Antibody Fv variants against an HTH arsR-type domain-containing protein

The target was a bacterial HTH arsR-type domain-containing protein: MKTLTIGIMSQDKIRERVLAIAKGDITPVENEPKIWFTSMRSLAEVLSDENRALLKVIFEQNPQSISSLAAMTGRKSSNLSRTLKTMSNYGIVEMRRENHHVRPIARATDFQILAA

The starting Fv, numbered sequentially along each chain, was: VH: QVELVQSGAEVKKPGESLKISCKGSGYDFEDYFIGWVRQAPGKGLEWMGEIYPEFNIIEYSPSFQGQVTISADKSISTAYLQWSSLKASDTAMYYCARSEPGNTALDYWGQGTLVTVSS VL: DIALTQPASVSGSPGQSITISCTGTSSNVGKPGSVSWYQQHPGKAPKLMIYEDNKRPSGVSNRFSGSKSGNTASLTISGLQAEDEADYYCSSLDTRTDTIVFGGGTKLTVL

All structures and outcomes here were predicted by computation at the binding interface, and none was measured.

Round 1 assessed heavy-chain Y52W + heavy-chain I57V + light-chain T95R, and the variant was predicted to fall far below the starting template. Tyr52 had rested on target Val102, Ile57 had covered target Met95, Arg96 and Arg97, and Thr95 had grazed target Asn99. No reliable complex emerged, so the responsible mutation could not be identified.

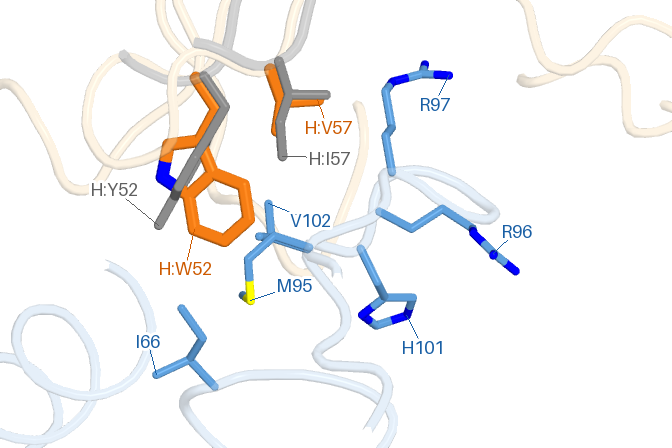
Heavy-chain Y52W + I57V are overlaid on the template's pose near target Met95, Arg97 and Val102, with old side chains gray, new ones orange and target residues blue. Each close-up shows one of several predicted models, with close polar atoms joined by dashes; the text follows the consensus of the predictions, so the two can differ.

In round 2, heavy-chain S99T + G102D likely beat the template on binding. Asp102 kept glycine's backbone hydrogen bond to target His100, added hydrogen bonds to target Ser67 and His101, and lay against the latter. Thr99 traded a hydrogen bond to target His100 for packing. The carboxylate's new polar partners plausibly explained the gain, though neither mutation was tested alone. Both entered the template.

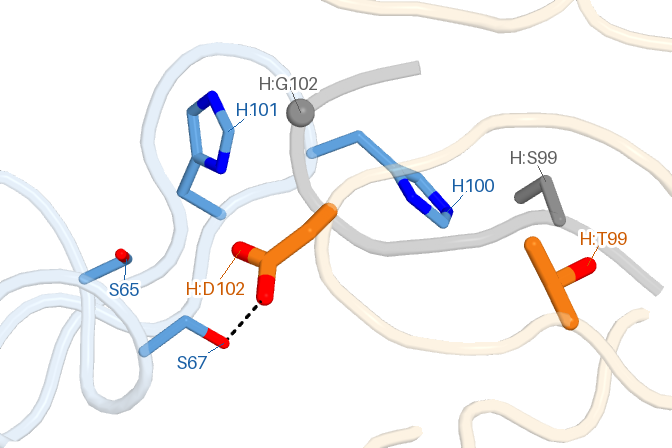
Heavy-chain S99T + G102D are shown with target Ser67, His100 and His101.

In round 3, modelling said that heavy-chain T104Q greatly weakened the interface. Thr104 had sat against target His100, and the variant could not be placed with confidence. The longer glutamine may have crowded that histidine.

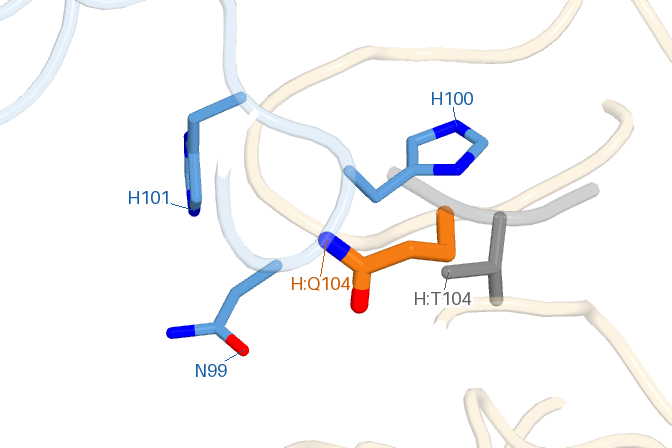
Heavy-chain T104Q is shown with target Asn99, His100 and His101.

Once heavy-chain D31T + F55W + N103L was in the sequence in round 4, predicted affinity was lower. Relative to phenylalanine, Trp55 reached target Ile66 but lost Leu84 and Ser88, suggesting that the larger ring fitted this largely hydrophobic patch less well. Thr31 gave up a marginal contact with target Ser81, while Leu103 kept the backbone hydrogen bond to target His100. Their separate effects were unresolved.

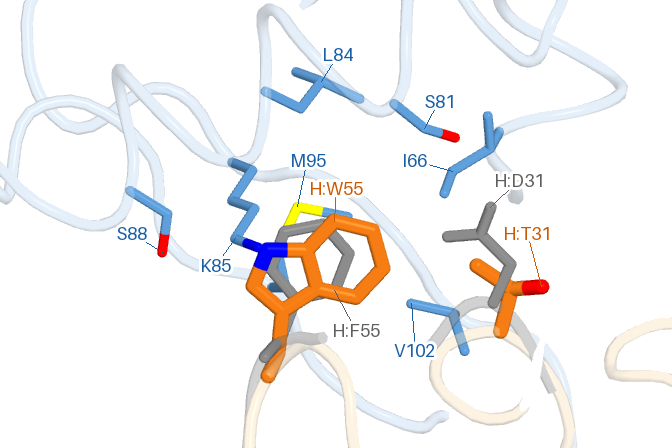
Heavy-chain D31T + F55W are shown with target Ile66, Ser81, Leu84 and Ser88.

When it came to heavy-chain T99N + light-chain D98G in round 5, modelled binding got much worse. Asp98 had formed a salt bridge and a backbone hydrogen bond with target Arg97 and bonded to the backbone of target Asn99, while Thr99 had touched target His100. Removing the carboxylate was a plausible cause, but no dependable structure was available to confirm it.

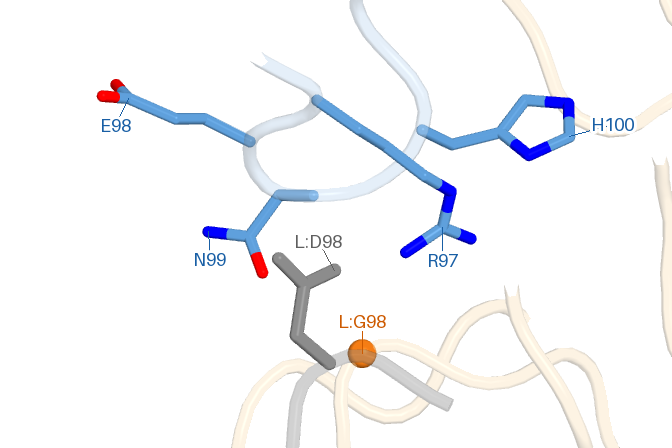
Light-chain D98G is shown with target Arg97 through His100.

In round 6, the heavy-chain E59H + light-chain D98G + light-chain T99I variant lost much of its predicted affinity. All three original residues had met target Arg97, light-chain Thr99 only faintly. The variant found no clear binding position, perhaps because two acids had been removed from around that positive charge.

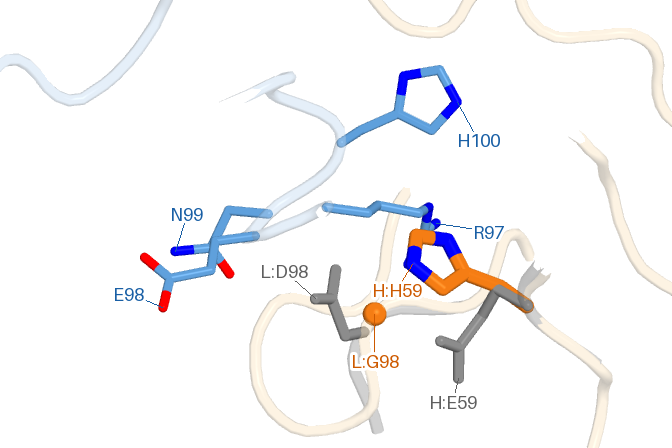
Heavy-chain E59H + light-chain D98G are overlaid on the template's pose near target Arg97 through His100.

Round 7 assessed heavy-chain F55W + light-chain L93H, which was predicted to underperform the template by a wide margin. Phe55 had nestled among target Leu84, Lys85, Ser88, Met95 and Val102, and Leu93 against target Asn99 and His100. The new contacts were uncertain, and either tryptophan's bulk or histidine's polarity could have disturbed the packing.

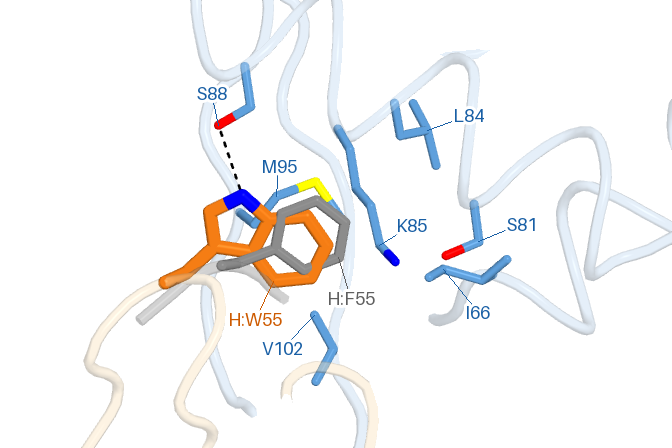
Heavy-chain F55W is shown with target Leu84, Lys85, Met95 and Val102.

Against the template, heavy-chain T99S + light-chain T95K likely lost heavily on binding in round 8. Thr99 had leaned on target His100 and Thr95 had brushed target Asn99, but the variant gave no trustworthy complex. Serine had been accommodated in the starting design, so suspicion fell on lysine, which put a positive charge where round 1 had put arginine.

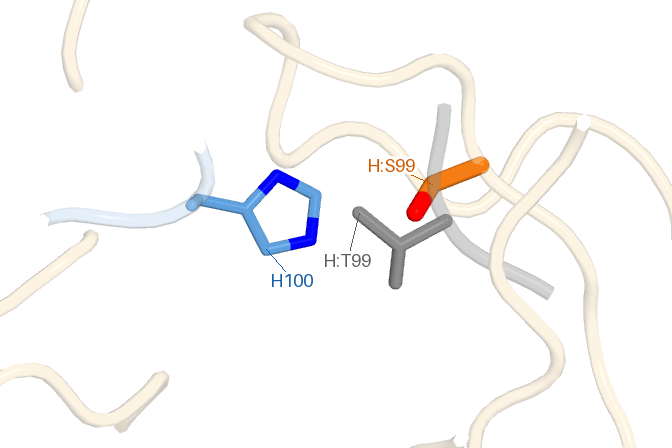
Heavy-chain T99S is shown with target His100.

In round 9, the model indicated that heavy-chain D102L sharply weakened the interface. Leucine's side chain could not replace aspartate's hydrogen bonds to target Ser67 and His101, and no convincing bound arrangement remained. This single mutation supported a preference for a hydrogen-bond acceptor over a hydrocarbon here.

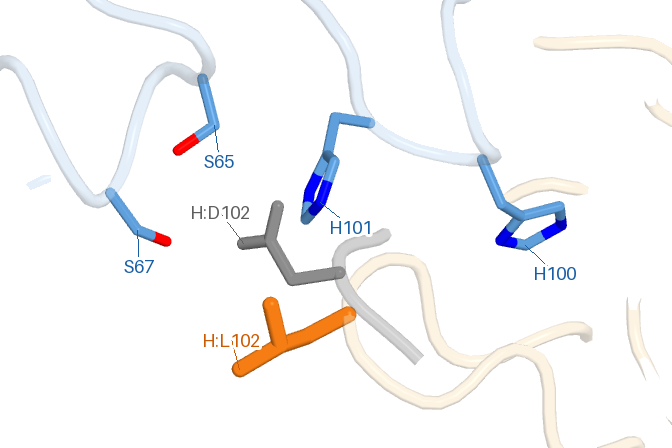
Heavy-chain D102L is overlaid on the template's pose near target Ser67, His100 and His101.

With heavy-chain N103Y + light-chain D98T in place in round 10, expected affinity was far lower. Asn103 had made a backbone hydrogen bond to target His100, and neutral threonine could not reproduce Asp98's salt bridge to target Arg97. With no reliable structure, harm from the bulky tyrosine also remained possible.

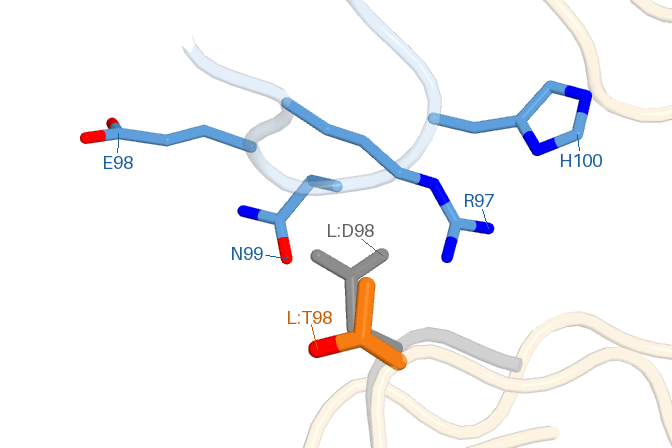
Light-chain D98T is shown with target Arg97 through His100.

As for heavy-chain I57L + D102I in round 11, predicted binding got much worse. Ile57 had lain along target Met95 to Arg97, and Asp102 had bonded to target Ser67, His100 and His101. The variant's placement was uncertain, but round 9 pointed to the hydrophobic replacement of Asp102 as the likelier cause.

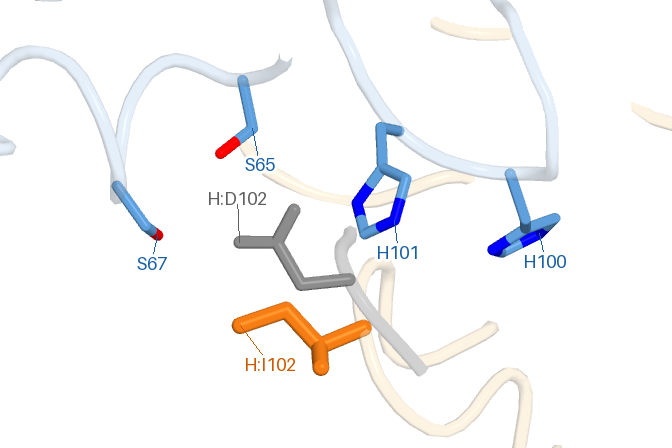
Heavy-chain D102I is overlaid on the template's pose near target Ser67, His100 and His101.

In round 12, the heavy-chain I57L variant gained greatly in predicted affinity and became the template. Leu57 covered target Met95, Arg96 and Arg97 as isoleucine had, while heavy-chain Phe55 now also reached target Ile66. So small a contact change did not fully explain the gain, although leucine's more distant branch point may have suited the strand better. The result further implicated D102I in round 11.

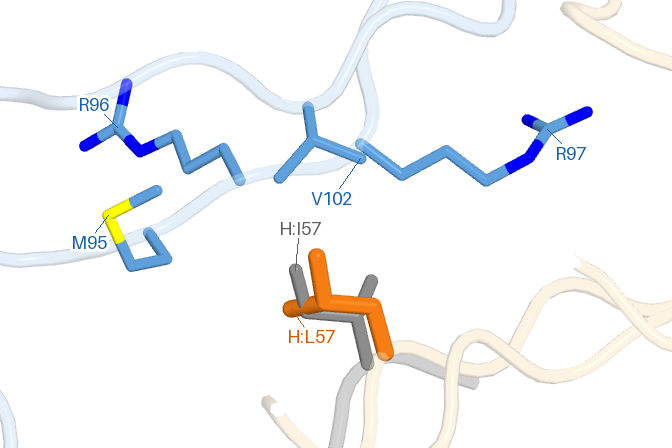
Heavy-chain I57L is shown with target Met95, Arg96, Arg97 and Val102.

Round 13 assessed heavy-chain E54T + light-chain D98Y, and computed binding fell far short of the template's. Glu54 had met target Lys85 through packing and a backbone hydrogen bond, and Asp98 had paired with target Arg97. No credible complex formed, possibly because both mutations withdrew negative charge beside basic target residues.

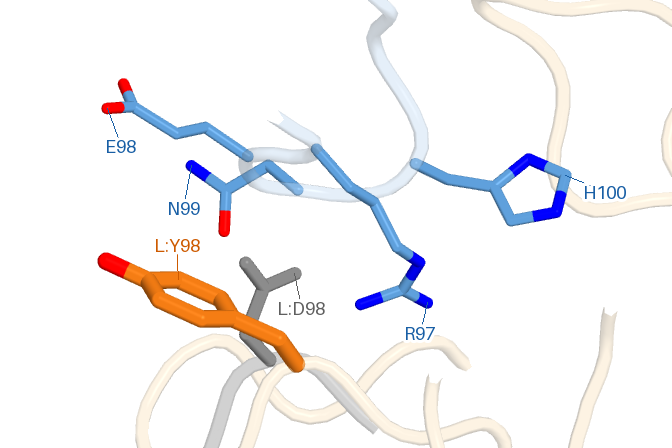
Light-chain D98Y is shown with target Arg97 through His100.

In round 14, heavy-chain T99S + N103S + T104P likely won on binding against the template and was carried forward. Ser99 regained its hydrogen bond to target His100, Ser103 kept the backbone bond to it, and Pro104 only skimmed it where threonine had packed. Heavy-chain Glu100 gained a backbone hydrogen bond to that histidine, light-chain Asp98 lost its bond to the histidine's backbone, and light-chain Thr95 settled against target Asn99. Proline may have stiffened the loop favorably, but no mutation could be credited alone.

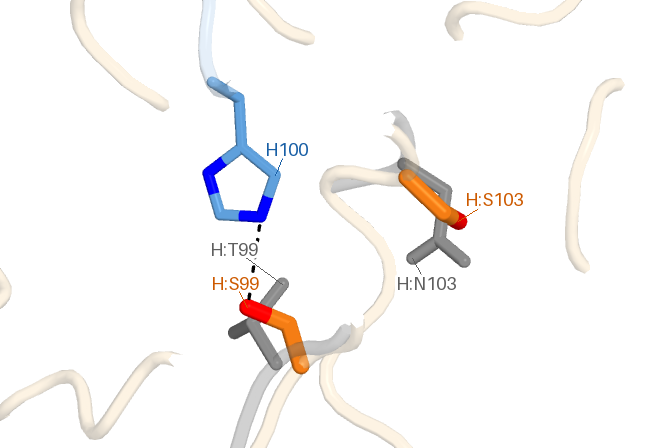
Heavy-chain T99S + N103S are shown with target His100.

In round 15, modelling said that heavy-chain D31R + L57Q severely weakened the interface. Asp31 had formed a salt bridge with target Arg82, and Leu57 had covered target Met95 to Arg97. Charge repulsion and poorer packing by a polar amide were both plausible, though the variant's contacts could not be established.

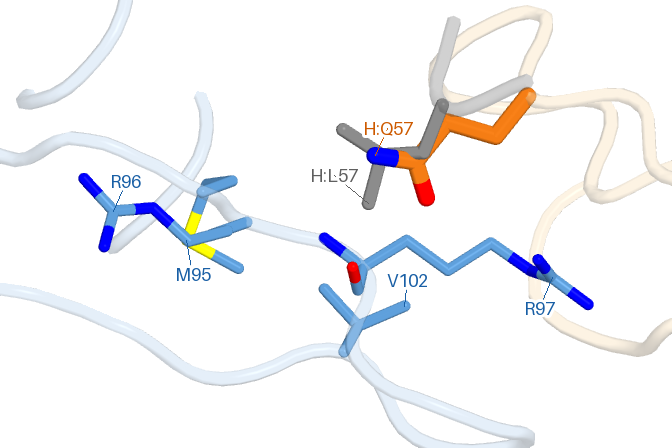
Heavy-chain L57Q is shown with target Met95, Arg96, Arg97 and Val102.

The best design was the round 14 template, predicted to bind far better than the start. It carried heavy-chain I57L + G102D + N103S + T104P, with position 99 back at serine: VH: QVELVQSGAEVKKPGESLKISCKGSGYDFEDYFIGWVRQAPGKGLEWMGEIYPEFNLIEYSPSFQGQVTISADKSISTAYLQWSSLKASDTAMYYCARSEPDSPALDYWGQGTLVTVSS VL: DIALTQPASVSGSPGQSITISCTGTSSNVGKPGSVSWYQQHPGKAPKLMIYEDNKRPSGVSNRFSGSKSGNTASLTISGLQAEDEADYYCSSLDTRTDTIVFGGGTKLTVL

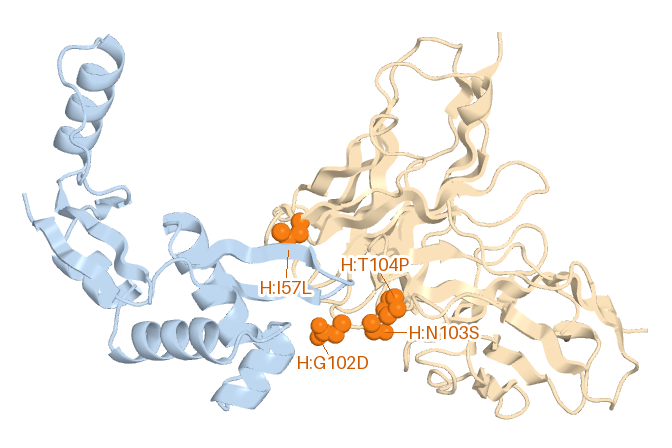
The final complex is shown with the target pale blue, the binder pale orange and side chains that differ from the start as orange spheres.

Overall, the predictions favored acids facing the target's arginines: heavy-chain Glu50 and Glu59 and light-chain Asp98 at Arg97, and heavy-chain Glu30, Asp31 and Glu54 at Arg82. Around target His100 they favored compact residues and hydrogen bonding, with heavy-chain Ser99, Ser103 and Pro104 working as a set and Asp102 also reaching target Ser67 and His101. Packing on the surface around target Met95 and Val102 came from heavy-chain aromatics Phe33, Tyr52 and Phe55, with leucine strongly preferred to isoleucine at 57, while light-chain Leu93 covered target Asn99 and His100.

The clearest things to avoid were a hydrophobic residue at heavy-chain 102 and glutamine at heavy-chain 104. On the evidence of combined mutations only, the predictions also disfavored replacing light-chain Asp98, a positive charge at light-chain 95 or heavy-chain 31, tryptophan at heavy-chain 55 and glutamine at heavy-chain 57.